An exposed patch of nonpolar side chains bordered by polar and charged groups poses a two-part problem: a binder has to cover the greasy surface without leaving its polar neighbours cut off from both water and hydrogen-bond partners. This site on cellular retinoic acid-binding protein 1 has that mixed character, and it spans a helical segment and a turn between strands.

Target sequence: MADITGTYKLTSSEHFDDYLKAVGVNFILRKLATTVESATVEITKNGEEYTIKTTTAVKSAEIKFKLGEPFTEHTMDGRDVETTFTLEGNLLKQVQHDIKGGFDSFSDREFNGDELITTMRCKDAVAVRKYKKE

The starting design was a three-helix minibinder of 64 residues: MSEEEQERFLRKLIEDARELLERYEGDEDDEELAERLVDMLLEVIRLAKERGNYKLAREFFSEF

All structures were computed, and each gain or loss reflects how a model rated the predicted interface, with nothing measured.

## Design 1: Y24L + V38Q

Binder Y24, in helix 1, rested against target I28, and V38, in helix 2, against target I28 and K31. With both replaced, the design ranked far worse, and the starting sequence remained the working design. No reliable complex emerged, so the new contacts are unknown. A polar amide beside I28, the loss of the tyrosine ring, or both may have been responsible.

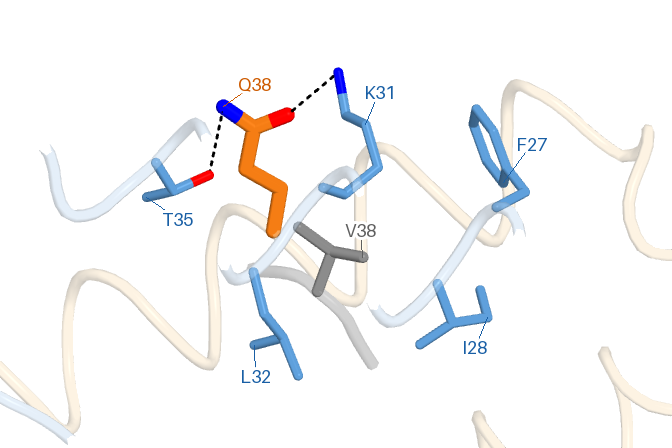
V38Q near target F27, I28, K31, L32 and T35, with the old side chain gray, the new one orange and target residues blue. Only one of the repeated predictions is pictured each time, with dashes for its possible hydrogen bonds; the text counts only contacts that most of the models share.

## Design 2: R58Q + F64I

In helix 3, binder R58 hydrogen-bonded to the backbone of target T56, while the terminal F64 lay against target L29. This pair brought a large predicted gain and became the working design.

Q58 kept the T56 bond, added one to target S60 and lay along V58 and K59. I64 touched target I28 and L29, and its backbone hydrogen-bonded to N26. Elsewhere, binder I45 gained target L32 and A57, while binder V38 lost I28. A neutral amide may suit the surroundings of K59 better than a positive arginine, and isoleucine may fit the helix more closely, but neither substitution was tested alone.

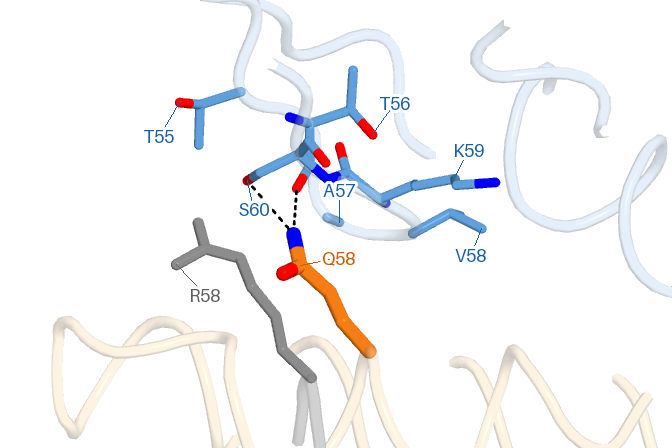
R58Q beside the target stretch from T55 to S60.

## Design 3: Q6L + L41G

Binder Q6, in helix 1, had no lasting target contact, whereas L41, in helix 2, touched target L32. The design underperformed badly in silico and was dropped. G41 only grazed L32. Binder E28 reached target F27, but I45 lost target L32, Q58 its bond to T56, and I64 its contact with I28. This suggests a shift across the interface, which either substitution could have caused.

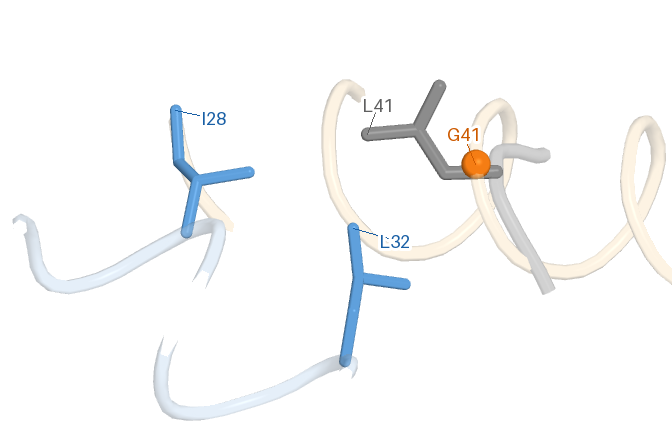
L41G with target I28 and L32.

## Design 4: D39R + S62A

Neither binder D39, in helix 2, nor S62, in helix 3, touched the target consistently. The variant was predicted to bind far worse. The new residues also stayed clear, yet binder I45 lost target A57, and Q58 lost its T56 bond and K59 contact. The effect was presumably indirect, perhaps through the charge reversal or altered helix packing.

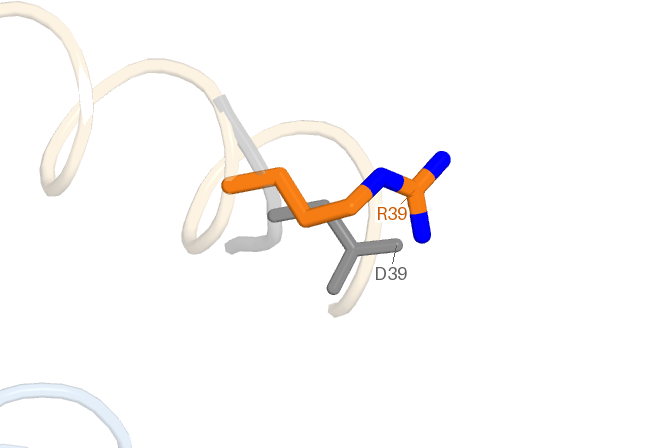
D39R, with no target residue close enough to draw.

## Design 5: E3R + A34S + R36Q

Binder A34, in helix 2, brushed target F27 and I28, while E3 (helix 1) and R36 (helix 2) had no steady partner there. A large predicted loss followed. S34 sat against F27, but binder I45 lost target L32 and A57, and binder Y54 also lost A57. A hydroxyl may be a poor match for this nonpolar spot, though the two charge changes could also have mattered.

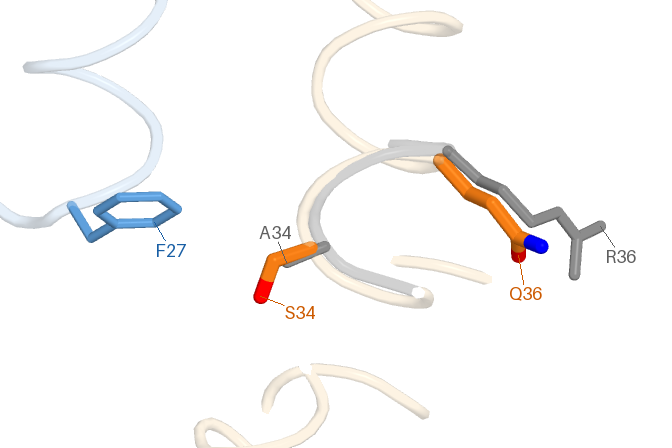
A34S and R36Q, shown with target F27.

## Design 6: L41M + F61M

Binder L41 and the helix 3 residue F61 both touched target L32, and F61 also reached V58. The double methionine design ranked far worse. Those contacts survived and binder V38 regained target I28, but I45 lost target A57, and Q58 lost V58 and its bond to S60. Flexible methionines may have reached the same partners without holding the binder as firmly against the turn.

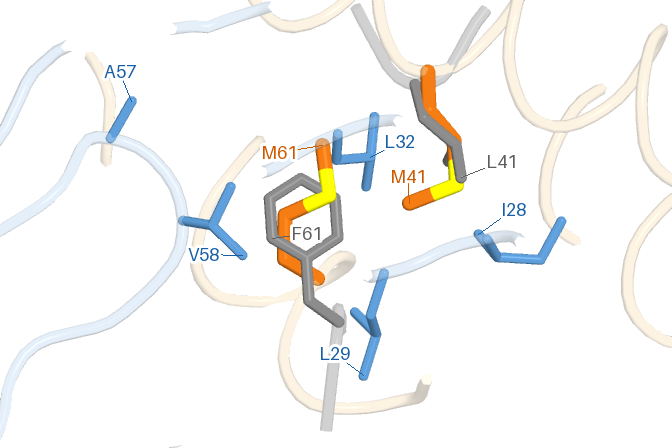
L41M and F61M among target I28, L29, L32, A57 and V58.

## Design 7: Y54L + Q58R

Binder Y54, in helix 3, covered target A57, and Q58 engaged target T56, V58, K59 and S60. The result was a large predicted loss. L54 hardly reached A57, and the restored arginine kept only T56 and V58. Binder I45 lost target L32 and A57, while V38 regained I28. This fits a preference for glutamine at 58, although removing the tyrosine ring could also explain it.

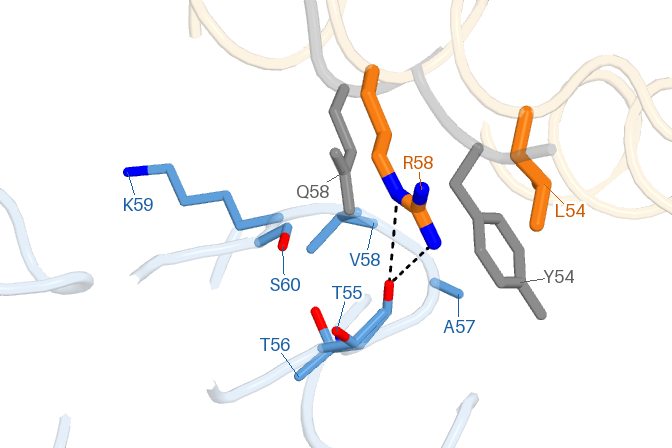
Y54L and Q58R along target T55 to S60.

## Design 8: Y24L + F61S

Two binder rings were replaced: Y24, which met target I28, and F61, which bridged target L32 and V58. The design was predicted to bind far worse. L24 only skimmed I28 and S61 retained just V58, although binder V38 regained I28. The smaller side chains probably left nonpolar surface uncovered.

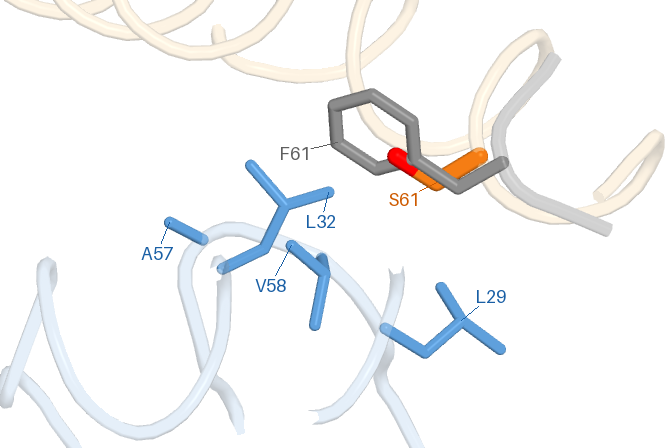
F61S facing target L29, L32, A57 and V58.

## Design 9: L37Y + L42Q

On binder helix 2, L37 contacted target I28, and L42 contacted target L32 and T35. The pair underperformed by a wide margin in silico. The binder could not be placed with confidence, leaving no contacts to interpret. Tyrosine may have been too bulky, or glutamine too polar, for the face of the target helix.

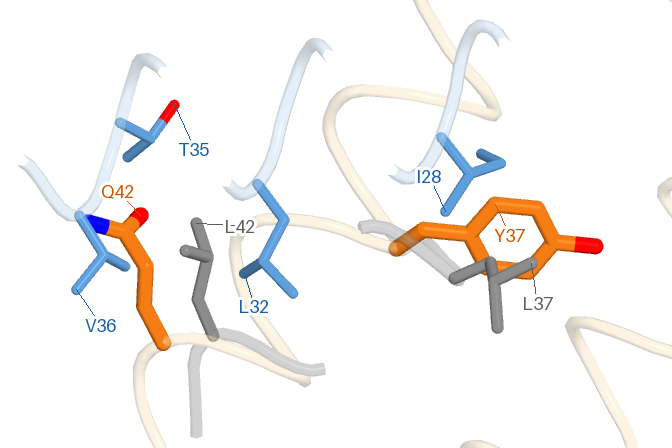
L37Y and L42Q with target I28, L32, T35 and V36.

## Design 10: L37H + L41T

Binder L37 and L41, one helical turn apart, lay against target I28 and L32 respectively. Replacing them gave a design that ranked far worse, with no dependable binding arrangement. Making both positions more polar plausibly weakened the nonpolar face of helix 2, but their shares cannot be separated.

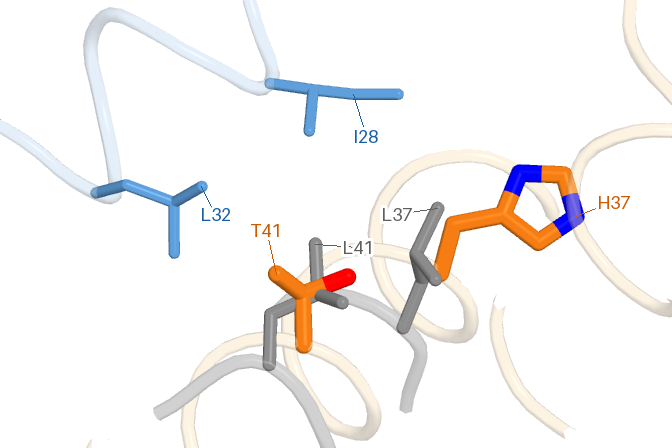
L37H and L41T near target I28 and L32.

## Design 11: I45L + F61K

Binder I45, in helix 2, touched target L32, V36 and A57, and F61 touched target L32 and V58. The predicted loss was large, and the model found no convincing complex. Burying a lysine charge among nonpolar residues is a likely cost, though leucine's different branching may have contributed.

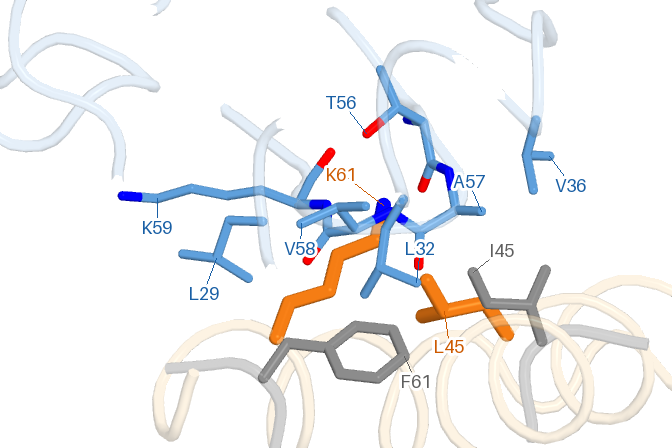
I45L and F61K laid onto the earlier design's pose, near target L29, L32, V36, A57 and V58.

## Design 12: F9L + E32D

Binder F9, in helix 1, and E32, in helix 2, made no persistent contact with the target. This variant outperformed design 2 in silico and replaced it as the working design. L9 and D32 were likewise off the interface, so the contacts do not explain the gain.

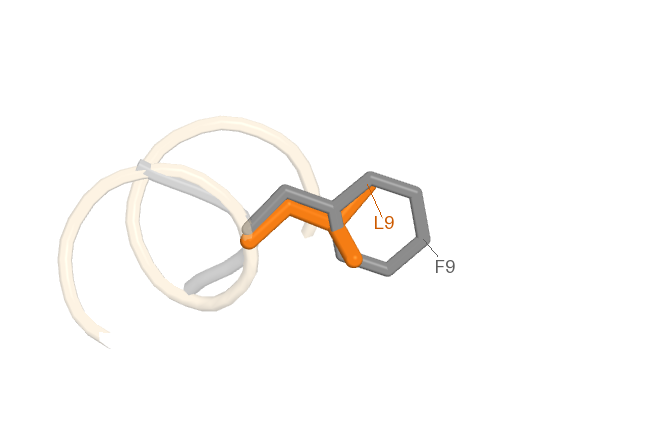
F9L, with no target residue near enough to show.

## Design 13: E25K + L41G + E50K

Binder L41 rested on target L32, while E25 (helix 1) and E50 (helix 2) had no regular target partner. The design was predicted to bind better, and all three substitutions entered the working design. G41 scarcely touched L32, and neither lysine made a steady contact.

Unlike in design 3, glycine came with no losses elsewhere, so its effect may depend on the surrounding sequence. The lysines made an acidic binder less negative, which might have helped, but the contacts do not account for the gain or show that glycine itself was useful.

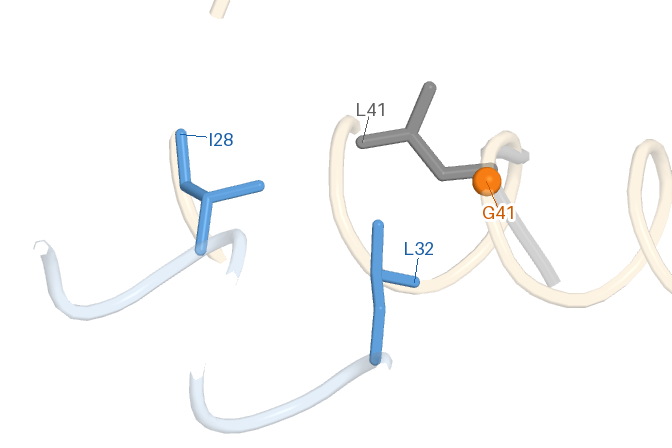
L41G opposite target I28 and L32.

## Design 14: D30S + A34S

In the working design, A34 now sat against target F27, and the binder loop residue D30 had no stable contact. The two serines ranked far worse. S34 left F27 and only brushed I28, S30 found no partner, and binder Y24 lost target I28. Added polarity at 34 or a changed loop may have loosened this end of the interface.

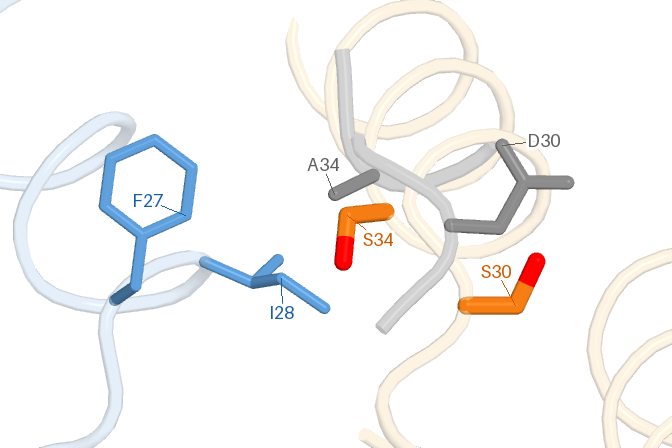
D30S and A34S with target F27 and I28.

## Design 15: R11D + A34S + E59R

Of these binder residues, only A34 had a steady target partner, F27; R11 lay in helix 1 and E59 in helix 3. The design underperformed in silico. S34 made only glancing contact with F27 and I28, and D11 and R59 stayed off the interface. Every design containing A34S lost ground, which suggests a preference for alanine, though serine was never tried alone.

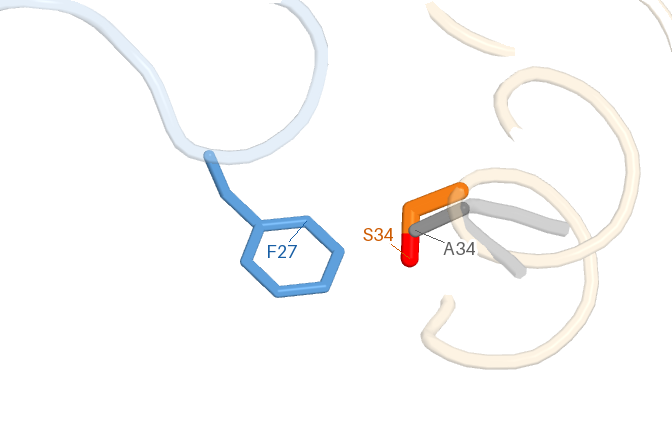
A34S beside target F27.

## Design 16: L42A + Y54D

Binder L42 covered target L32 and T35, and Y54 covered target A57. Predicted binding was far worse. A42 barely reached its former partners, and D54 left A57 for a faint touch on T56. Shortening both side chains probably removed packing from the helix and the turn at once.

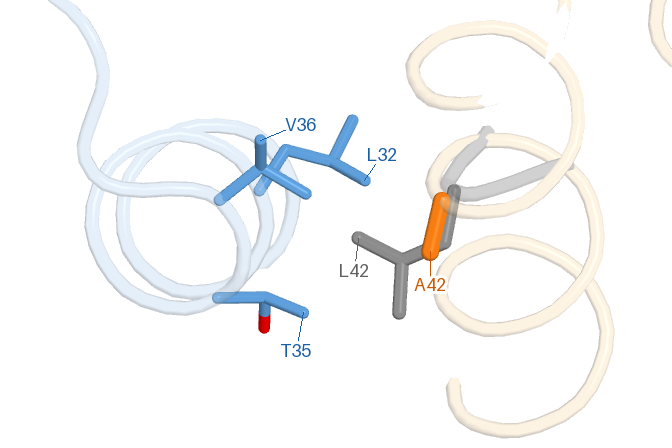
L42A with target L32, T35 and V36.

## Design 17: R18K + E43R + K49A

Binder R18, in helix 1, and E43 and K49, in helix 2, all lacked sustained target contact. The variant ranked about the same, and the working design was kept. The replacements made no steady contacts either, consistent with tolerant positions outside the interface.

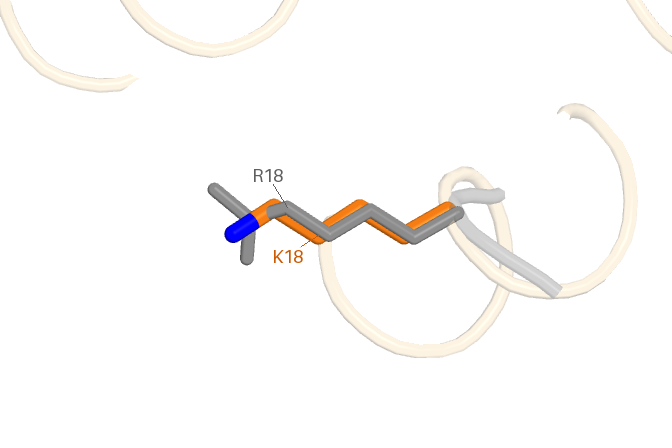
R18K, with no target residue within drawing range.

## Design 18: E28P + E63Q

Neither binder E28, in the loop after helix 1, nor E63, in helix 3, engaged the target steadily. Predicted binding was essentially unchanged, and the pair was not adopted. P28 and Q63 also stayed clear, and the loop apparently accommodated proline's restricted backbone.

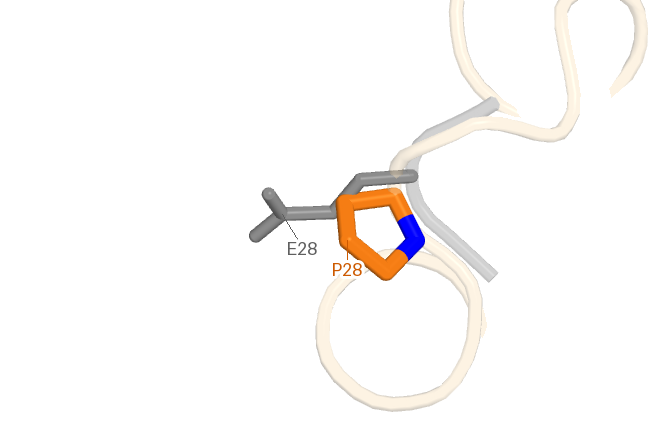
E28P, with no target residue close enough to appear.

## Design 19: E28P + E43R + E59R

Three binder glutamates without lasting target contacts were replaced, in the loop, helix 2 and helix 3. The design performed on a par with the working design in silico and was not carried forward. None of the new residues joined the interface, and the result suggests that added positive charge is not enough for a gain.

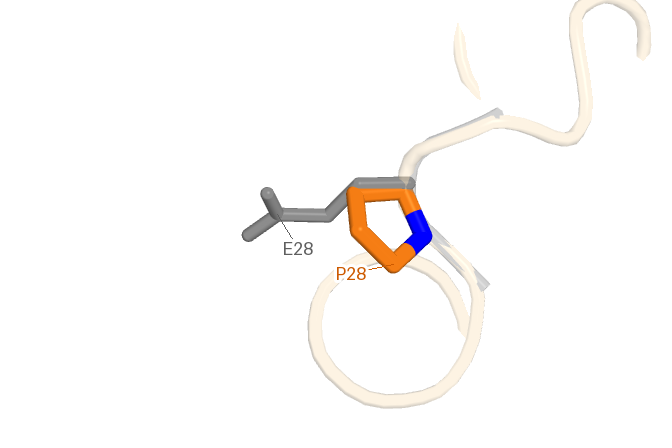
E28P in close-up, with no target residue nearby to draw.

## The best design

Design 13 was best overall and ranked far better than the start, with a confidently predicted interface. It carried F9L + E25K + E32D + L41G + E50K + R58Q + F64I.

Final sequence: MSEEEQERLLRKLIEDARELLERYKGDEDDEDLAERLVDMGLEVIRLAKKRGNYKLAQEFFSEI

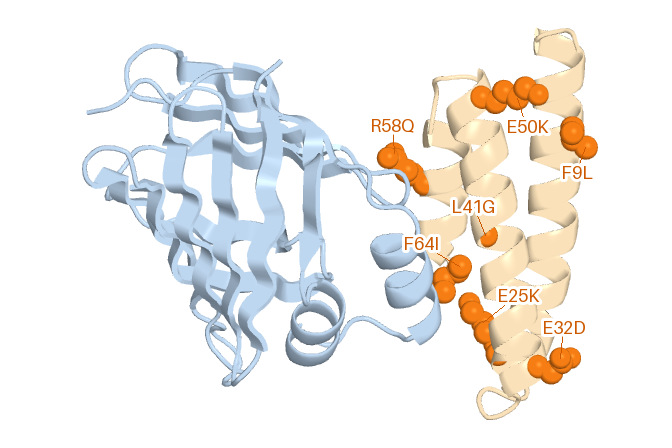
The final complex, with the target pale blue, the binder pale orange and side chains that differ from the start as orange spheres.

## What this target wants

Because substitutions always came in groups, preferences at single positions are inferences. The predictions favor nonpolar cover over the target helix: a small alanine at binder 34 against F27, binder Y24, L37 and V38 around I28, and binder L42 over L32 and T35. Branched I45 and aromatic F61 bridge from target L32 to the turn, where the ring of binder Y54 covers A57.

At the edges, they favor a neutral glutamine at binder 58, hydrogen-bonded to the target T56 backbone and S60, together with isoleucine at 64, which covers target I28 and L29 while its backbone bonds to N26. Leucine at binder 41 was dispensable in one background.

The predictions disfavor putting polar or charged groups in place of the retained nonpolar contacts, and trading their aromatic rings for smaller or more flexible side chains. Several outlying positions tolerated change, but others accompanied gains or large losses, so even substitutions away from the interface need checking.